User: What is the starting design, and how does it sit on its target?

Advisor: It is a nanobody designed against a bacteriocin immunity protein from Lactobacillus.

Target sequence: MLFHKKKLSKENERFKALLDEVLADPAVGRIPALGNLLRMAAKRIAMNEPVAGVAANLTVNIRANYPQSQLPKSVKDLQAELTKYEN

Starting nanobody: QVQLVESGGGLVQAGGSLRLSCAASGRTFSDLTMGWFRQAPGKEREFVAAISSSDGSTYYADSVKGRFTISRDNAKNTVYLQMNSLKPEDTAVYYCAADDLFVDYNKDYYYDYWGQGTQVTVSS

Folding the sequences together gives this model.
């Protein structure tokens, strides 16, 4: 198995911190598929993937699968931050 | 797919020692970061110790440093937690956990695989 720990860019560090805050929310853990989506995004950020691509993927998948009424507040706050990465 | 089974828990007097084991089955054990977490009644689950798959580095919660030692035996697909100088505050269910990406060692939400837990009770 390849060693995956790498030095993160400042943008990736900031975005990972946002994702960690959301993942720590128990309300997210009670929606397993949503938690998995966010956790995989955080793992991609930790691998130094570009934030814009990860953010775009999150935006699409959250909107496609979750009405706003079902989202925890922490995820709605994240969605506001994701708009910063839209064209 | 990975399955984890903890053993070695029990009742011990304060100042005593226990060695917990976590046997892994399924896919490649040597690629997994292994961790121990614990949860006392009415408390949030907390990080105890972790051992990295990549270089064998070990990490400990401040509350257990110097008393607990995590180790792994890749030939036996087993991770161990040696617990010395046990205190009543160490009473908890201890969980073995594993993750294949080593993102953050002390955040339970990054670990994909979990055991069922083993009870450790430290009497005064």
């Amino acid at each position: 198995m390849l060693f995956h720990k790498k030095k993160l860019s400042k943008e990736n560090e900031r975005f990972k911190a946002l994702l960690d805050e959301v993942l720590a929310d128990p309300a997210v853990g009670r929606i397993p598929a949503l938690g998995n989506l966010l956790r995989m995004a955080a793992k991609r950020i930790a691998m130094n993937e570009p934030v814009a691509g990860v953010a775009a993927n999150l935006t699409v998948n959250i909107r496609a699968n979750y009405p706003q009424s079902q989202l925890p507040k922490s995820v709605k706050d994240l969605q506001a931050e994701l708009t910063k990465y839209e064209n | 797919q990975v399955q984890l089974v903890e053993s070695g828990g029990g009742l011990v007097q304060a100042g005593g020692s226990l060695r917990l084991s976590c046997a892994a089955s399924g896919r490649t054990f040597s690629d997994l970061t292994m961790g121990w977490f614990r949860q006392a009644p009415g408390k949030e689950r907390e990080f105890v110790a972790a051992i990295s798959s990549s270089d064998g580095s070990t990490y400990y919660a401040d509350s257990v440093k110097g008393r607990f030692t995590i180790s792994r035996d890749n030939a036996k697909n087993t991770v161990y937690l040696q617990m010395n100088s046990l205190k009543p505050e160490d009473t908890a269910v201890y969980y073995c956990a594993a993750d294949d990406l080593f993102v953050d060692y002390n955040k339970d939400y990054y670990y994909d695989y979990w055991g069922q837990g083993t009870q450790v009770t430290v009497s005064s």

It has no reliably predicted position on the target. All structures and binding effects here are computed, not measured. Numbering runs sequentially along each chain rather than by an antibody scheme.

User: What does the nanobody edit Phe102→Lys/Tyr109→Trp do?

Advisor: The pair is predicted to be deleterious. It adds a positive charge and enlarges an aromatic ring in CDR3, but neither version has a dependable pose, so contacts cannot explain the loss.

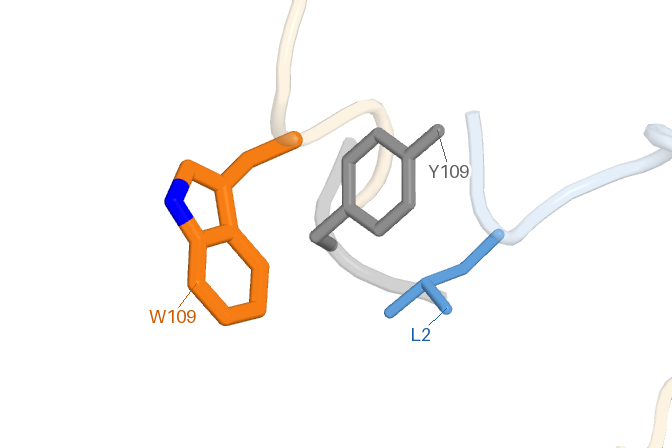
Tyr109→Trp near target Leu2, with the old binder laid onto the new pose, the old side chain gray, the new one orange and target residues blue. Only one of the repeated predictions is pictured each time, with dashes for its possible hydrogen bonds; the text follows the consensus of the predictions, so the two can differ.

User: And Leu101→Phe, also in CDR3?

Advisor: It is predicted to be neutral. Placement stays uncertain with either hydrophobic side chain, and the starting sequence remains the working design.

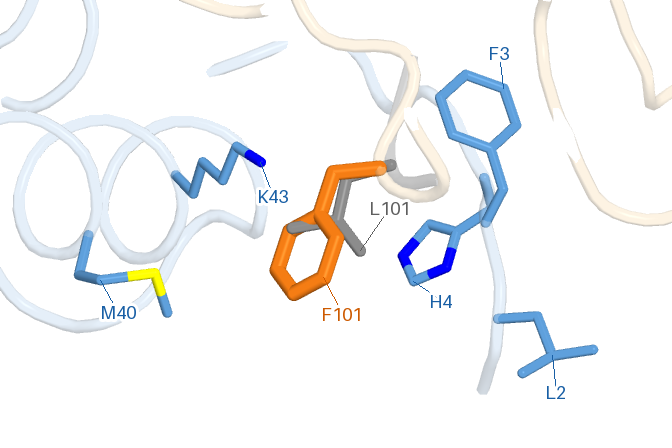
Leu101→Phe with target Phe3, Met40 and Lys43.

User: What about Asp112→Gln?

Advisor: This edit is computed to be favorable and enters the working design. The nanobody now adopts a defined pose, although Gln112 makes no consistent contact with the target. Removing a negative charge may help CDR3 indirectly, but that is an inference.

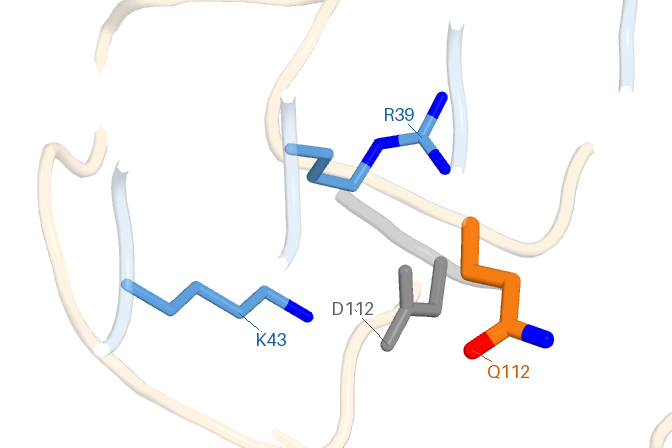
Asp112→Gln with target Arg39 and Lys43.

User: How does Leu101→Arg fare?

Advisor: The variant is predicted to bind more weakly. Leu101 rests against the target's Lys43 and Met47, whereas arginine leaves the pose uncertain. A positive charge probably suits the neighborhood of a lysine poorly.

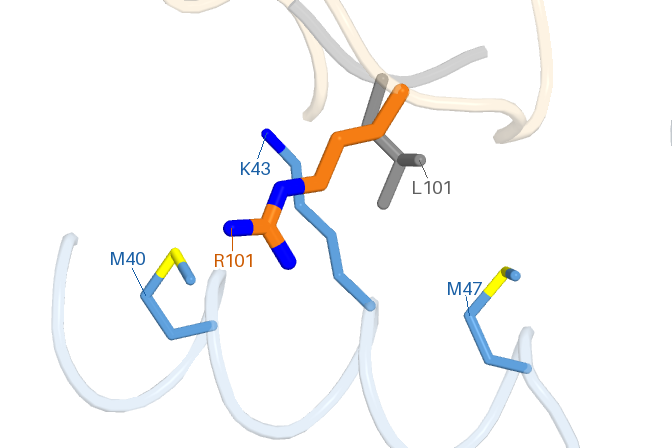
Leu101→Arg with target Met40, Lys43 and Met47.

User: What happens with Tyr105→Asp in CDR3?

Advisor: It is predicted to be strongly deleterious. Tyr105 has no persistent target contact, yet the pose becomes unreliable with aspartate. The ring might support the loop's shape, or the charge might disturb it; the contacts do not say.

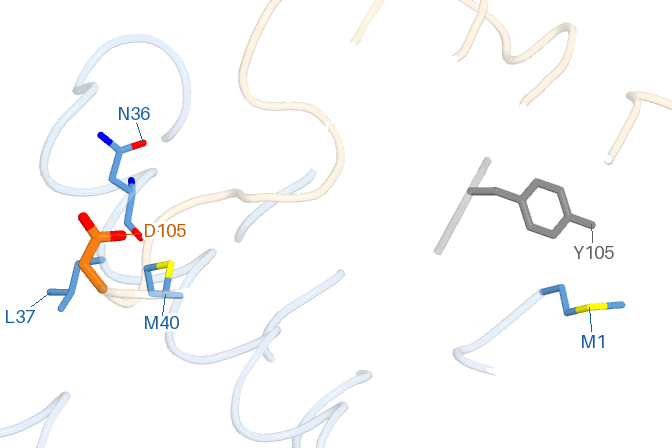
Tyr105→Asp, with the variant laid onto the earlier design's pose, near target Asn36, Leu37 and Met40.

User: And Tyr59→Asp/Asp104→Met?

Advisor: Together they are computed to be highly unfavorable. Tyr59 in CDR2 has no regular partner, while Asp104 in CDR3 forms a salt bridge with target Lys16, despite lying near the like-charged target Asp20. Methionine cannot form that bridge, and the variant has no clear placement. The lost bridge is a plausible cause, though either edit could contribute.

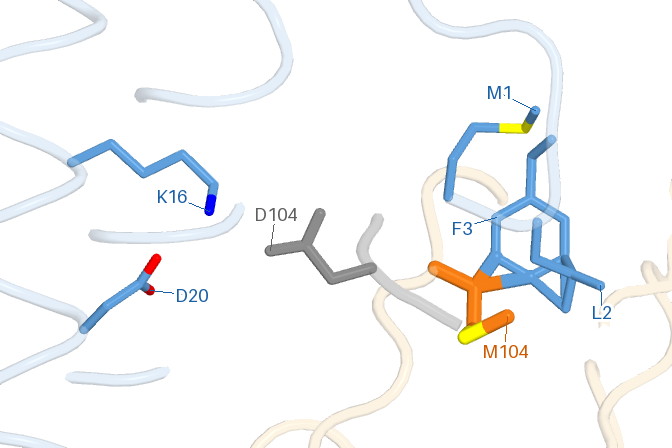
Asp104→Met with target Phe3, Lys16 and Asp20.

User: What does Thr33→Asp/Phe102→Ile do?

Advisor: This variant is predicted to bind much more tightly, and both edits are carried forward. In CDR1, Thr33 has no lasting contact, but Asp33 touches Phe3 in a loop near the target's N-terminus. The smaller, branched Ile102 lies against Phe3, as Phe102 does. The fit there may improve, but neither edit can be credited alone.

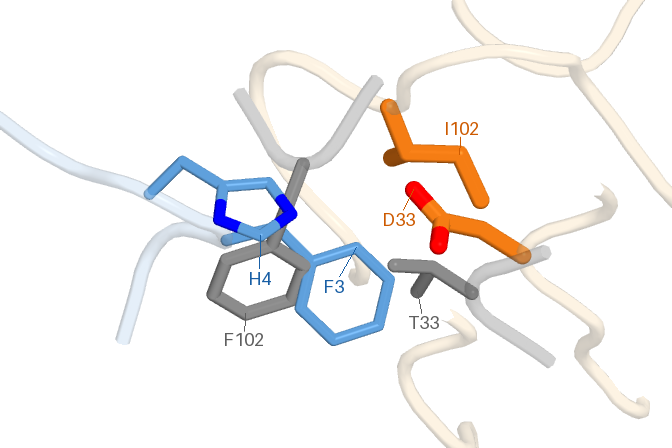
Thr33→Asp/Phe102→Ile with target Phe3 and His4.

User: How about Tyr109→Met?

Advisor: The change is predicted to be strongly deleterious. Tyr109 hydrogen-bonds to target Asp20, nestles against Asp20, Leu23 and Ala24 on a target helix, and makes a backbone hydrogen bond to target Arg39. With methionine the pose is no longer dependable, probably because a flexible chain supplies neither the flat ring nor the hydroxyl.

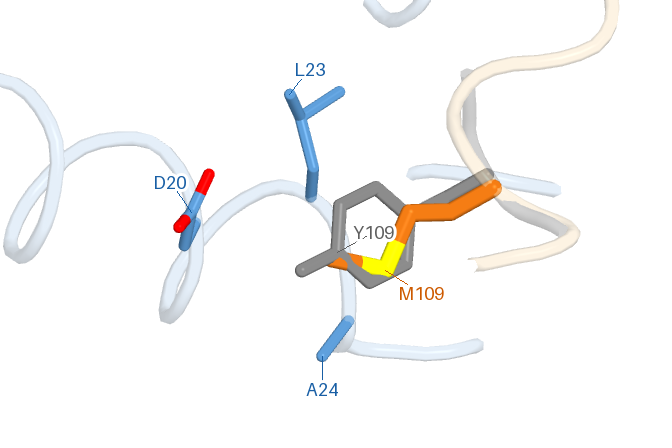
Tyr109→Met with target Asp20, Leu23 and Ala24.

User: And Asp104→Tyr?

Advisor: The nanobody is predicted to bind far more weakly. A bulky neutral ring replaces the carboxylate paired with target Lys16, and no clear pose remains. The lost charge and the added size could both matter.

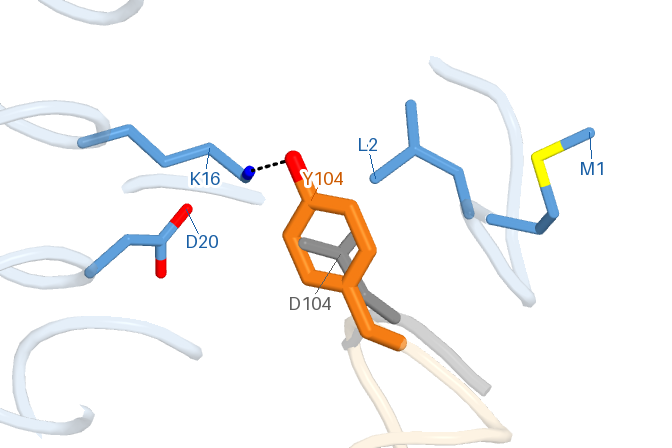
Asp104→Tyr with target Lys16 and Asp20.

User: What comes of Asp99→Leu/Tyr110→Ala in CDR3?

Advisor: The combination is computed to be very unfavorable. Asp99 forms a salt bridge with target Lys43. Tyr110 hydrogen-bonds to target Asp20 and sits against the target's Leu23, Arg39 and Ala42. Leucine has no charge, alanine has little reach, and the placement becomes uncertain. Their separate costs are unknown.

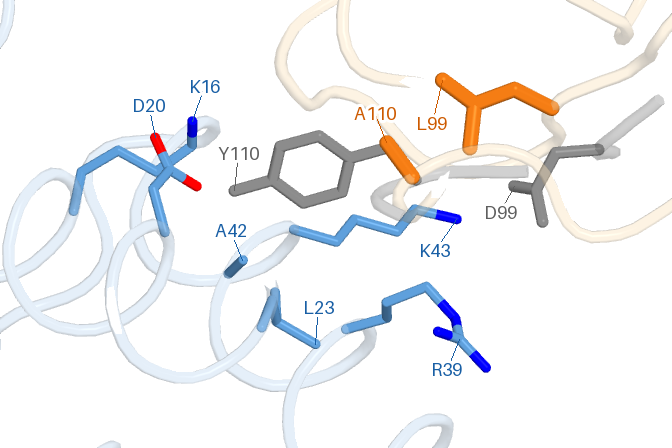
Asp99→Leu/Tyr110→Ala with target Asp20, Leu23, Arg39, Ala42 and Lys43.

User: What about Ile102→Val?

Advisor: It is predicted to be beneficial and joins the working design. Ile102 touches target Phe3, while valine, one carbon shorter, holds no steady contact. Losing a contact does not explain a gain, though a smaller side chain may let the loop settle more easily.

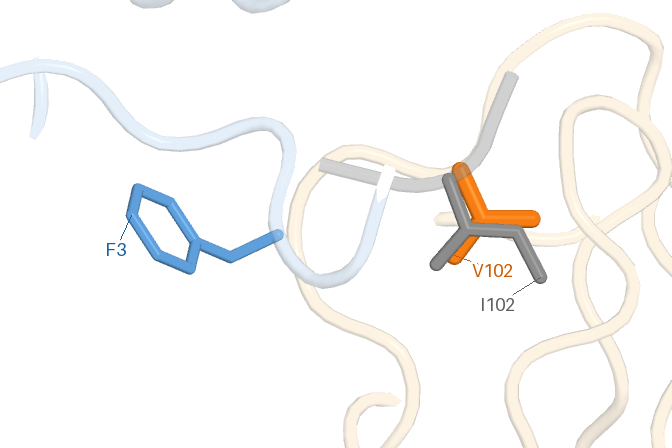
Ile102→Val with target Phe3.

User: And Leu101→Phe/Tyr111→Gln?

Advisor: This pair is predicted to be strongly deleterious. The nanobody shifts to a different pose, with Phe101 against target Ala46 where Leu101 meets target Lys43. Tyr111 only grazes target Arg39, and Gln111 finds no stable partner. Leu101→Phe alone is predicted to be neutral in the starting design, but that design lacks a defined pose, so the blame cannot be pinned on Gln111.

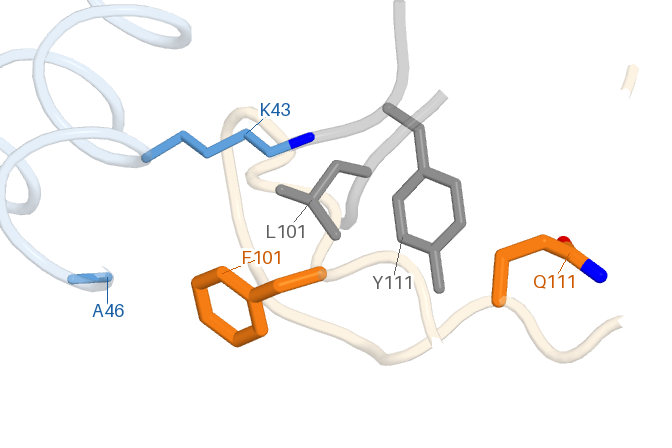
Leu101→Phe/Tyr111→Gln with target Lys43 and Ala46.

User: How does Asp104→Asn compare?

Advisor: The variant is predicted to bind more weakly. Asparagine keeps roughly the same shape and touches target Met1, but the salt bridge to target Lys16 becomes a hydrogen bond. The nanobody's Val103 also loses contact with target Ala42. The charge appears worth keeping even beside target Asp20, and retaining a polar link may explain why this loss is milder than with tyrosine.

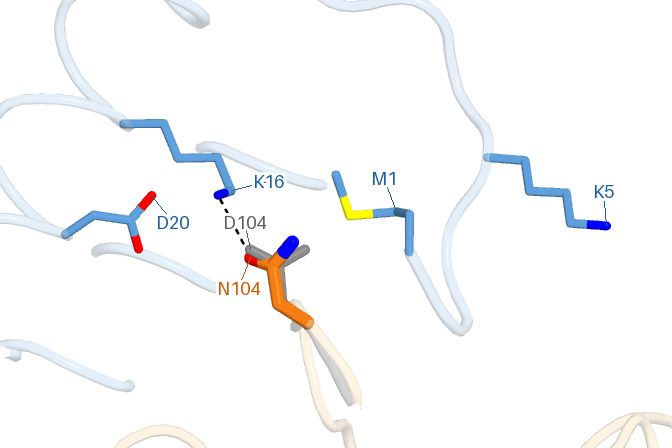
Asp104→Asn with target Met1, Lys16 and Asp20.

User: What does Tyr59→Ile do?

Advisor: It is predicted to be neutral and is not kept. Tyr59 just brushes target Phe3, and isoleucine lies more fully against it. That hydrophobic contact seems to add little.

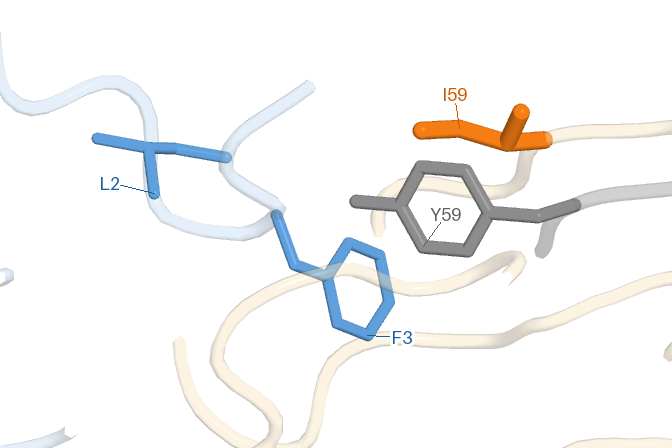
Tyr59→Ile with target Leu2 and Phe3.

User: And Tyr109→Phe?

Advisor: Binding is predicted to be much weaker. Phenylalanine keeps the ring that covers target Leu23 and Ala24 but lacks the hydroxyl for hydrogen bonding to target Asp20, and the pose turns unreliable. Alongside the methionine result, this suggests that hydrophobic bulk is not enough here.

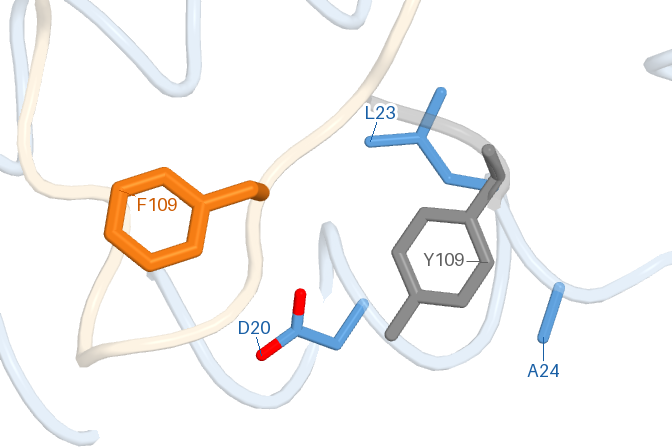
Tyr109→Phe, with the variant laid onto the earlier design's pose, near target Asp20, Leu23 and Ala24.

User: What about Ser54→Tyr in CDR2?

Advisor: The edit is computed to be neutral, so the working design stands. Ser54 skims target His4, and the larger tyrosine gains no consistent contact, suggesting a peripheral position.

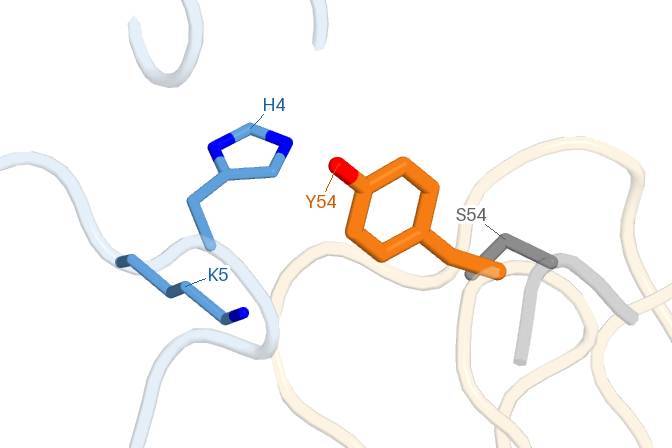
Ser54→Tyr with target His4 and Lys5.

User: Which design comes out best overall?

Advisor: The one carrying Thr33→Asp/Phe102→Val/Asp112→Gln. It is predicted to bind much more tightly than the start, with a confidently modelled interface.

Final nanobody: QVQLVESGGGLVQAGGSLRLSCAASGRTFSDLDMGWFRQAPGKEREFVAAISSSDGSTYYADSVKGRFTISRDNAKNTVYLQMNSLKPEDTAVYYCAADDLVVDYNKDYYYQYWGQGTQVTVSS

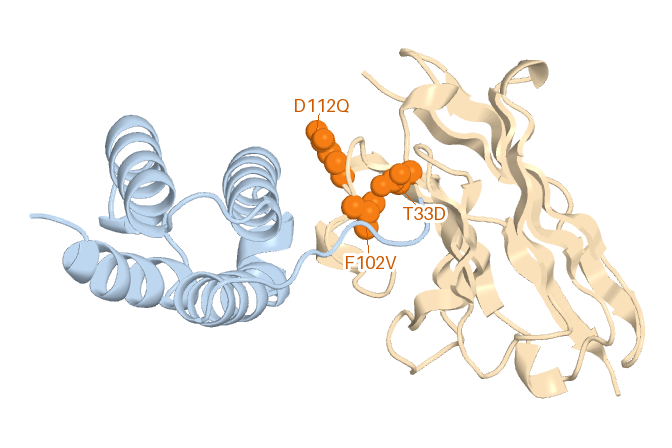
The whole final complex, with the target pale blue, the nanobody pale orange and side chains that differ from the start as orange spheres.

User: So what does this target want from a binder?

Advisor: The predictions favor a CDR3 that meets the target's helices with both charged and nonpolar side chains. Acidic residues at binder positions 99 and 104 pair with target Lys43 and Lys16. Tyrosines at 109 and 110 hydrogen-bond to target Asp20 and cover the surface around Leu23. The binder's aliphatic Leu101 rests on target Lys43, while its Val103 fits against the target's Lys16, Ala42, Lys43 and Ala46. Support is firmest for Asp104 and Tyr109, each changed on its own; Asp99 and Tyr110 are changed only together, and Val103 is untested.

Away from those contacts, the predictions favor a small side chain at binder position 102 and glutamine over aspartate at 112, with Asp33 supported only as part of a pair. They argue against removing the hydroxyl at 109, neutralizing 104, or placing arginine at 101 or aspartate at 105. The single CDR2 edits near target Phe3 and His4 bring no predicted gain.